Target, a DUF3077 domain-containing protein from Pseudomonas: MTTDHDLKTVGKTLFGRYDAENIPLFSVSAGVSIEEALEHASCLMGCVRELTLVDSMGDEADVRVWSAHYLGEMAKAIIDDVTIGLKHSRTRP

Starting antibody Fv: VH: EVQLVQSGAEVKKPGSSVKVSCKASGGTFRGYTVSWVRQAPGQGLEWMGGYLSAFLLLNYAQKFQGRVTITADESTSTAYMELSSLRSEDTAVYYCARNEPGFLIRLVDAEEYSDYWGQGTLVTVSS VL: DIQMTQSPSSLSASVGDRVTITCRASQSVSRYLNWYQQKPGKAPKLLIYDASSLASGVPSRFSGSGSGTDFTLTISSLQPEDFATYYCQQHYTFLYTFGQGTKLEIK

Modelled complex:
């Protein structure tokens, strides 16, 4: 049995569908170690937490909400790509 | 080929503001990070801030926080940097750059790593 | 802020020499370190991205290595056009920082 200690992002998760045609602008980068990818996703979610805790009475409330949304989308895409890679490693012939 | 073309040199008095433009010719800023970097005479490169408009992500170096404003107009493919309350030590060449988006993310259609710089804009602050 | 420290600050070398420039980050930046070349009066030019990947159109005599906090730019055989100032730059966070620069002069 081979344990693959170098599991990496597969680069198959697309996101950033902002046009009416629903065409994704971005993908997750392939070949990033799962540990590094998850650390990055954790940092992005930390930023989301900070943006959503701040009192939104100021002029920048809409920007904070949209920034939190987009950072959340990035973090989710990274986690989804990691999950795809893990599933594929279990189903390899 | 993408070229970043900046507005011309400016001479300003202390206490005033300057707004430098950066137009992407043959390309776009959509999905990329725009950075503003300055270089005082005989000195190194100093990152001022960056903007990734697709995600409304904007950050400024602490040194410039409160004095710098970075904006972009996607319809004209033009980025702007405005620096207020100018001092003589703000005399420098100001560069714009278009970089990869970062955050383990890449553009779906990109063929090569993106890194383009404008020609630089000399801003001289003197009384 | 992540501070980037280059060594040496300046360097004299002859055409044909092997040149090594180092960059140290105050905390880990993983592989997210770029190397730039700048000639007087010109914008910086990317040489190496993400520690070791060669940028398009850059001669193969340039190479980069390292990860985490310690990085190296190597020029295997110095050419006349390589006399310039070299900067490392981290992009691990959306608060980029440059090293102070290494000036490479002809001996």
């Amino acid at each position: 049995m081979t344990t693959d200690h170098d599991l990496k992002t597969v680069g198959k998760t697309l996101f950033g569908r902002y046009d009416a045609e629903n065409i994704p602008l971005f993908s997750v980068s392939a070949g990033v170690s799962i540990e590094e990818a998850l650390e990055h996703a954790s940092c992005l979610m930390g930023c989301v937490r900070e943006l959503t805790l701040v009192d939104s009475m100021g002029d920048e409330a809409d920007v904070r909400v949209w920034s939190a949304h987009y950072l959340g989308e990035m973090a989710k895409a990274i986690i989804d790509d990691v999950t795809i890679g893990l599933k594929h490693s279990r189903t390899r012939p | 080929e993408v070229q970043l073309v900046q507005s011309g040199a400016e001479v300003k008095k202390p206490g005033s503001s300057v707004k430098v433009s950066c137009k992407a010719s043959g390309g776009t800023f959509r999905g990329y990070t725009v950075s503003w970097v300055r270089q005082a005479p005989g000195q190194g490169l100093e990152w001022m801030g960056g903007y990734l408009s697709a995600f409304l992500l904007l950050n400024y170096a602490q040194k410039f926080q409160g004095r710098v404003t970075i904006t972009a107009d996607e319809s004209t493919s033009t980025a702007y940097m405005e620096l207020s309350s100018l001092r003589s030590e703000d005399t420098a060449v100001y560069y714009c750059a278009r970089n990869e988006p970062g955050f383990l993310i890449r553009l779906v259609d990109a063929e090569e790593y993106s890194d383009y710089w404008g020609q630089g804009t000399l801003v001289t602050v003197s009384s | 802020d992540i501070q980037m420290t280059q060594s040496p600050s300046s360097l004299s070398a002859s055409v044909g020499d092997r040149v090594t420039i180092t960059c140290r980050a105050s905390q880990s930046v993983s592989r997210y370190l770029n190397w730039y070349q700048q000639k007087p009066g010109k914008a910086p030019k990317l040489l190496i991205y993400d520690a070791s990947s060669l940028a398009s159109g850059v001669p193969s005599r340039f190479s980069g290595s390292g990860s985490g906090t310690d990085f190296t730019l190597t020029i295997s055989s110095l050419q006349p056009e390589d006399f310039a100032t070299y900067y490392c730059q981290q992009h691990y966070t959306f608060l980029y920082t440059f090293g102070q620069g290494t000036k490479l002069e002809i001996k």

The site spans a target strand, Leu25 to Val28, nearby loops, and helical residues including Glu36, His40, Tyr70 and Met74. Heavy-chain CDR-H3 pairs with the strand, CDR-H2 covers an aromatic patch, and light-chain CDR-L1 meets Glu36. Numbering is sequential along each chain.

All structures and binding effects here are computed, not measured. Each step is compared with the parent, the best design so far.

## Step 1: CDR-L1

What happens with tyrosine in place of light-chain Arg31?

Result: Predicted affinity is about the same, so the parent stays. A salt bridge to target Glu36 gives way to glancing contact with Val32 and Glu36, suggesting that this charge pair contributes little.

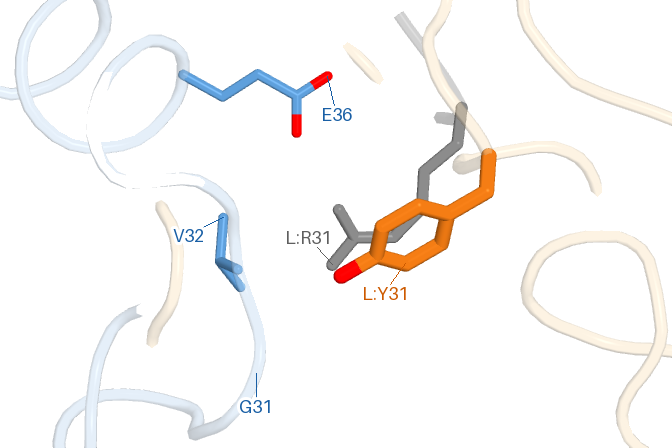
Tyrosine in place of light-chain Arg31 near target Val32 and Glu36, with the old side chain gray, the new orange and the target blue. These views use one predicted model apiece and draw its polar contacts as dashes; the discussion ignores those that don't recur across predictions.

## Step 2: CDR-H2

How do glutamate in place of heavy-chain Ala54 and asparagine in place of heavy-chain Phe55 fare?

Result: The calculation strongly disfavors the pair, and it is dropped. In the parent, Ala54 touches target Phe26, while Phe55 nestles among Tyr18, Phe26, Tyr70 and Met74. The variant cannot be placed reliably; burying polar groups in this oily patch is probably costly.

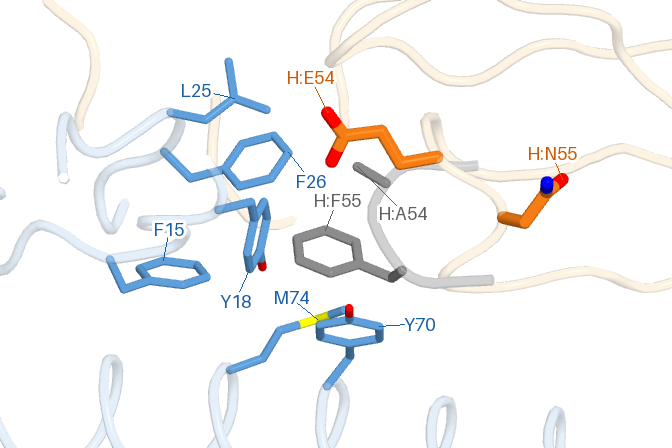
Heavy-chain Glu54 and Asn55, overlaid on the parent's pose, with target Tyr18, Phe26, Tyr70 and Met74.

## Step 3: CDR-H3

What does glutamine in place of heavy-chain Ile105 do?

Result: Predicted affinity falls sharply, and isoleucine stays. It rests against target Phe15 and Phe26, whereas the variant has no dependable binding mode. Those rings likely offer an amide poor compensation for losing its water.

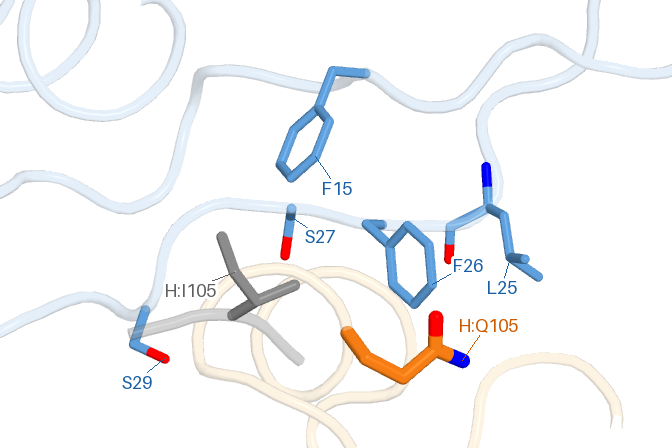
Heavy-chain Gln105, overlaid on the parent's pose, with target Phe15 and Phe26.

## Step 4: CDR-H2 and CDR-H3

What follows from leucine in place of heavy-chain Phe55 and lysine in place of heavy-chain Arg106?

Result: The pair is predicted to stabilize the complex and enters the parent. Leu55 keeps phenylalanine's partners, so an aromatic ring seems unnecessary. Lys106 retains the backbone hydrogen bond to target Ser27 and adds another bond to that residue. Heavy-chain Arg30 also reaches target Leu25, and light-chain Tyr92 reaches His40. Neither mutation can be credited alone.

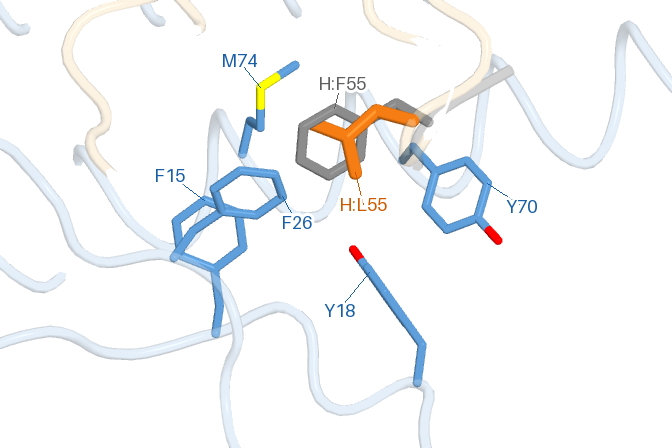
Leucine in place of heavy-chain Phe55, among target Tyr18, Phe26, Tyr70 and Met74.

## Step 5: CDR-L3

What is the effect of serine in place of light-chain Tyr92?

Result: The calculation shows no clear preference, and tyrosine remains. Serine loses the hydrogen bond to target Glu39 and the contact with His40, while CDR-H3 loses touch with Leu44 and Ala37. These contacts appear dispensable here.

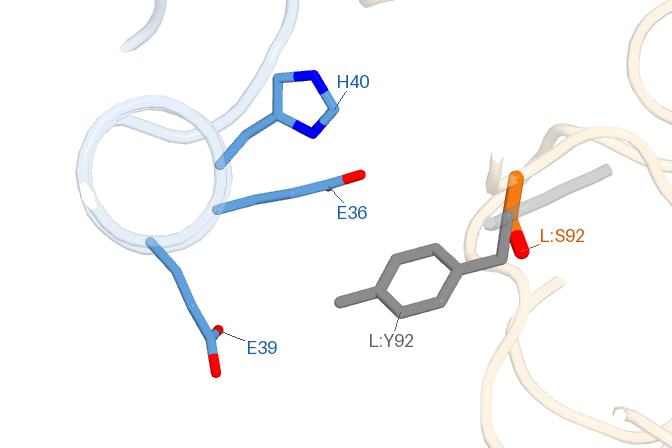
Serine in place of light-chain Tyr92, with target Glu39 and His40.

## Step 6: CDR-H2 and CDR-L1

How about isoleucine in place of heavy-chain Ala54 and phenylalanine in place of light-chain Tyr32?

Result: Predicted affinity rises, and both are carried forward. Ile54 extends alanine's contact with target Phe26 to Tyr18 and Leu25. Phe32, lacking a hydroxyl, gives up Glu36 and leans on Val32. Light-chain Arg31 gains a hydrogen bond to the target Ala30 backbone and Tyr92 meets Glu36, while heavy-chain Arg30 leaves Leu25. Fuller nonpolar packing may explain the joint gain.

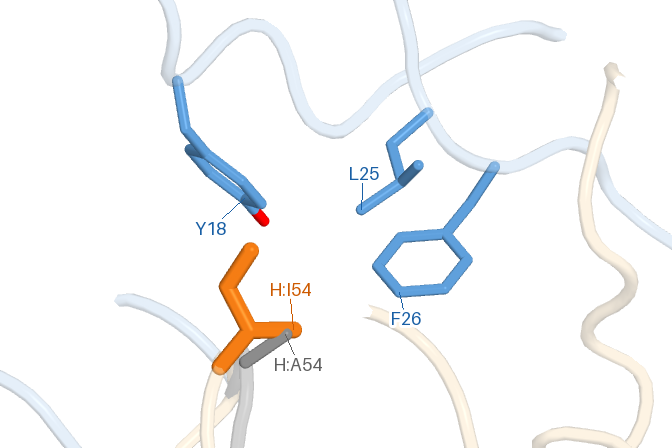
Isoleucine in place of heavy-chain Ala54, with target Tyr18, Leu25 and Phe26.

## Step 7: CDR-H2 and CDR-H3

What comes of leucine in place of heavy-chain Ile54 and glutamate in place of heavy-chain Pro101?

Result: A large destabilization is predicted, so the parent stands. Both original residues touch target Phe26, and the variant finds no convincing placement. A charge beside that ring may be responsible, though leucine's different branching could also matter.

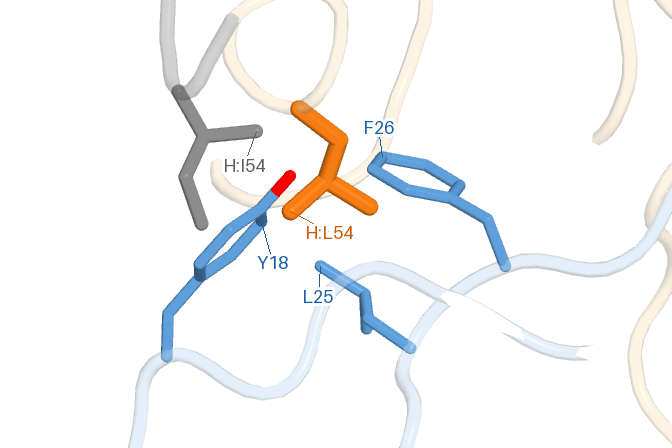
Heavy-chain Leu54, overlaid on the parent's pose, with target Tyr18, Leu25 and Phe26.

## Step 8: CDR-H2

What happens with alanine in place of heavy-chain Ile54 and phenylalanine in place of heavy-chain Leu55?

Result: This return to the starting residues is disfavored by the calculation and is not kept. Ala54 loses target Tyr18 and Leu25, while Phe55 keeps the same neighbors. Heavy-chain Leu56 gains a hydrogen bond to Ser67, but light-chain contacts with Ala30, Val32 and Glu36 disappear. Ile54 and Leu55 together seem to cover the patch better.

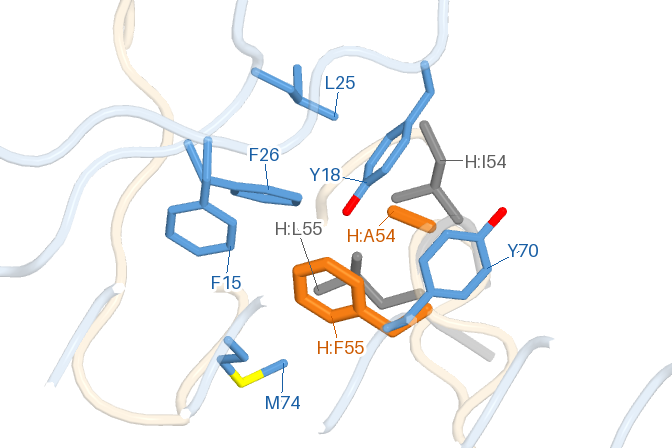
Heavy-chain Ala54 and Phe55, with target Tyr18, Leu25, Phe26, Tyr70 and Met74.

## Step 9: CDR-H3

How do methionine in place of heavy-chain Phe103 and lysine in place of heavy-chain Leu107 fare?

Result: Predicted affinity falls steeply, and both are discarded. In the parent, Phe103 touches target His40 and Leu44, and Leu107 covers Leu25 and Phe26. The variant's placement is uncertain; a charge on the nonpolar strand is a plausible cause.

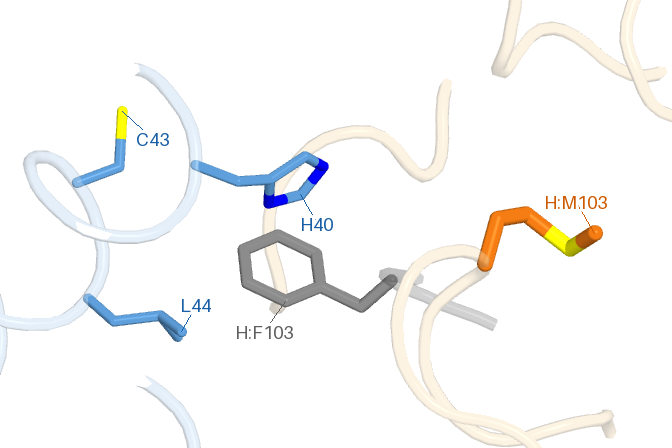
Methionine in place of heavy-chain Phe103, with target His40 and Leu44.

## Step 10: CDR-H2 and CDR-H3

What do valine in place of heavy-chain Ile54 and histidine in place of heavy-chain Lys106 do?

Result: The calculation heavily disfavors them, leaving the parent unchanged. No reliable binding mode emerges. Valine offers less surface to target Tyr18, Leu25 and Phe26, but the still smaller alanine was accommodated. Histidine's ring might instead disturb the backbone pairing with Ser27.

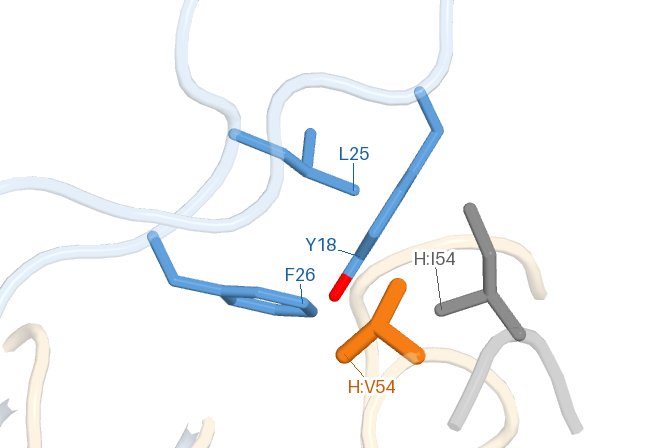
Heavy-chain Val54, overlaid on the parent's pose, with target Tyr18, Leu25 and Phe26.

## Step 11: CDR-L1

What about asparagine in place of light-chain Arg31?

Result: Predicted affinity holds level, and arginine is retained. Its hydrogen bonds to the backbone of target Ala30 and Gly31 vanish, with no lasting replacement. As in step 1, the position seems tolerant.

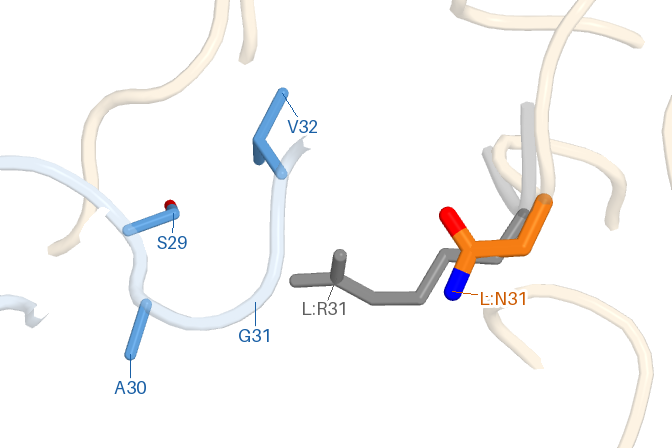
Asparagine in place of light-chain Arg31, with target Ala30 and Gly31.

## Step 12: CDR-H3

What follows from leucine in place of heavy-chain Pro101 and arginine in place of heavy-chain Leu107?

Result: They are predicted to destabilize the complex greatly and are set aside. The parent's contacts with target Leu25 and Phe26 give way to an uncertain placement. Losing proline's rigidity, as in step 7, or putting a charge at 107, as in step 9, could explain it.

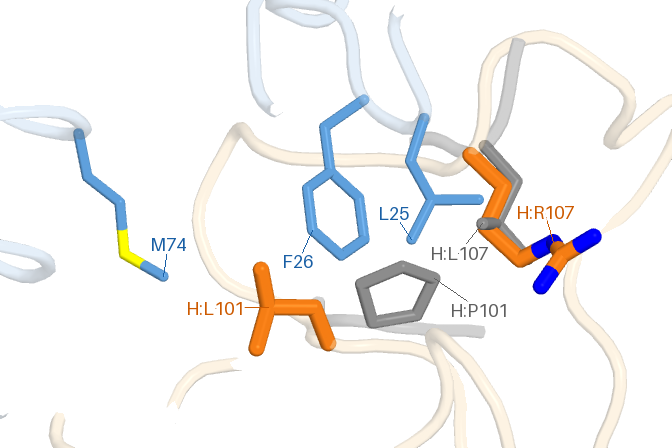
Heavy-chain Leu101 and Arg107, with target Leu25, Phe26 and Met74.

## Step 13: CDR-H3

What does glycine in place of heavy-chain Phe103 do?

Result: The calculation favors glycine, which joins the parent. Phenylalanine lay against target His40 and Leu44; glycine only grazes His40, and light-chain Tyr92 loses Glu36. The contacts do not explain the gain, though extra backbone freedom might help the loop settle.

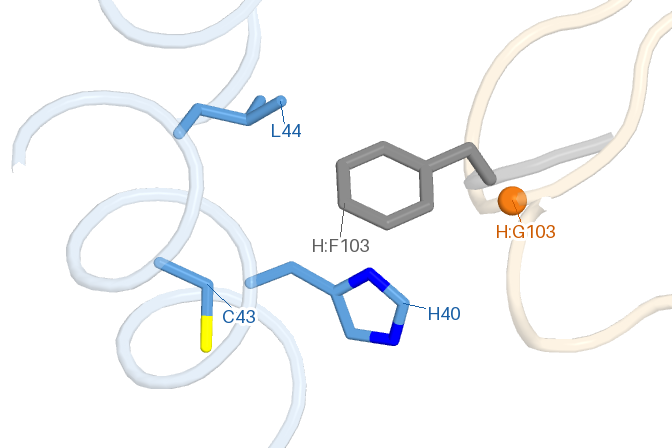
Glycine in place of heavy-chain Phe103, with target His40 and Leu44.

## Step 14: CDR-H3

How does phenylalanine in place of heavy-chain Leu104 fare?

Result: Predicted affinity falls a long way, so leucine stays. The ring keeps leucine's target neighbors, Val32, Ala37, His40 and Ile78, and adds Glu36. One of two hydrogen bonds to Ser29 disappears, although heavy-chain Gly103 gains one, and light-chain Tyr92 loses His40. The pocket may be too tight for a ring.

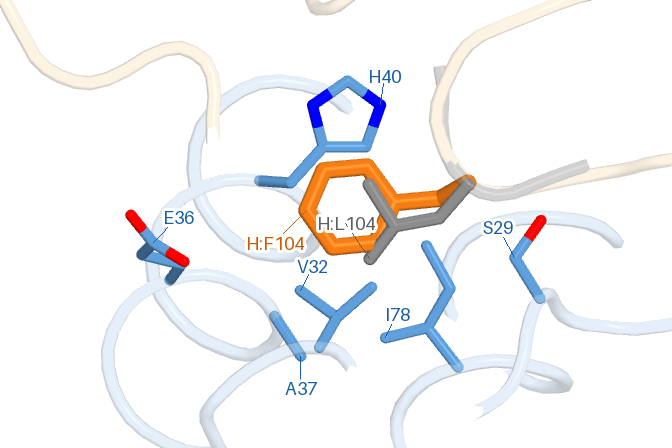
Phenylalanine in place of heavy-chain Leu104, with target Ser29, Val32, Ala37, His40 and Ile78.

## Step 15: CDR-H2 and CDR-H3

What comes of isoleucine in place of heavy-chain Leu55 and histidine in place of heavy-chain Lys106?

Result: Both are dropped, as the calculation strongly disfavors the pair. Leu55 filled the aromatic patch and Lys106 paired with target Ser27, but the variant cannot be positioned confidently. Histidine, shared with step 10, is suspect, though never tested alone.

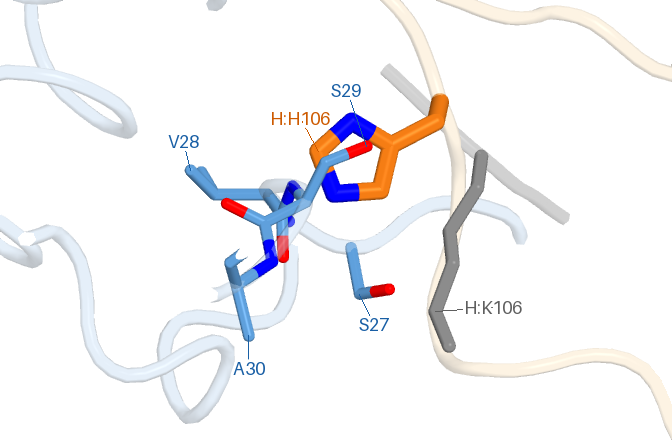
Heavy-chain His106, overlaid on the parent's pose, with target Ser27 to Ala30.

## Step 16: CDR-H1 and CDR-H3

What happens with leucine in place of heavy-chain Arg30 and phenylalanine in place of heavy-chain Leu104?

Result: A marked destabilization is predicted, and the parent stands. Leu30 forfeits the salt bridge to target Asp19. Phe104 keeps both Ser29 bonds but misses Ile78, while heavy-chain Leu55 loses Met74 and light-chain Tyr92 loses His40. Phe104 alone was costly, so the salt bridge's worth remains unclear.

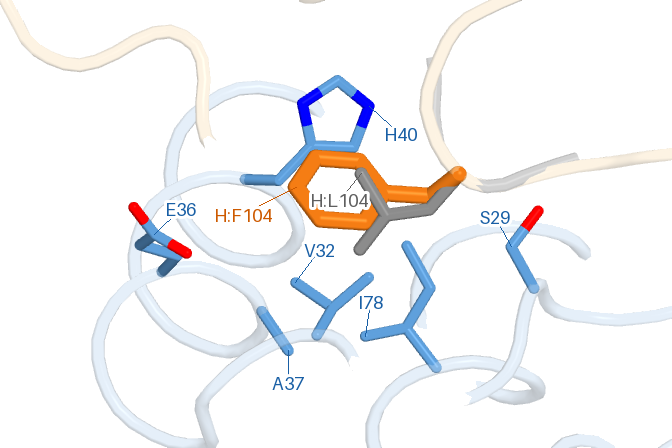
Phenylalanine in place of heavy-chain Leu104, with target Ser29, Val32, His40 and Ile78.

## The best design

The design from step 13 is the best overall: VH: EVQLVQSGAEVKKPGSSVKVSCKASGGTFRGYTVSWVRQAPGQGLEWMGGYLSILLLLNYAQKFQGRVTITADESTSTAYMELSSLRSEDTAVYYCARNEPGGLIKLVDAEEYSDYWGQGTLVTVSS VL: DIQMTQSPSSLSASVGDRVTITCRASQSVSRFLNWYQQKPGKAPKLLIYDASSLASGVPSRFSGSGSGTDFTLTISSLQPEDFATYYCQQHYTFLYTFGQGTKLEIK

It carries heavy-chain Ile54, Leu55, Gly103 and Lys106, plus light-chain Phe32. Its predicted binding is far better than the starting design's, with moderate confidence in the modelled interface.

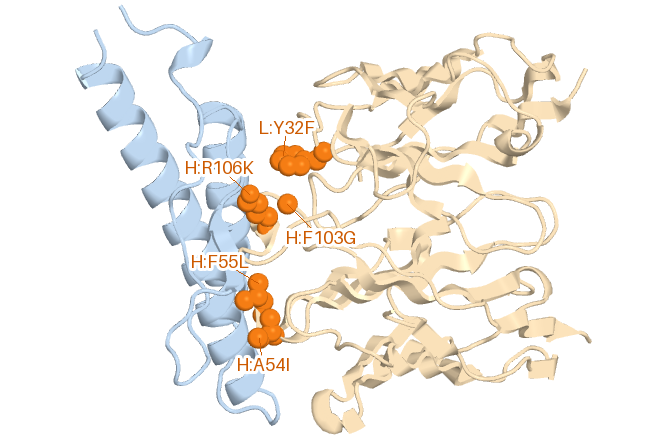
The whole final complex, target pale blue and binder pale orange, with side chains that differ from the start as orange spheres.

## What this target wants

The predictions favor nonpolar cover around target Phe26, supplied by heavy-chain Ile54, Leu55, Pro101, Ile105 and Leu107. Heavy-chain Leu104, Lys106 and Val108 pair their backbones with target Ser29, Ser27 and Leu25. Leucine suits the pocket at 104, and glycine is preferred to phenylalanine at 103. Light-chain Phe32 covers target Val32, while light-chain positions 31 and 92 look forgiving.

The clearest things to avoid are glutamine at heavy-chain 105 and phenylalanine at 104. Polar or charged residues at 54, 55, 101 and 107, and histidine at 106, are also disfavored by the calculation, although that evidence comes only from paired mutations.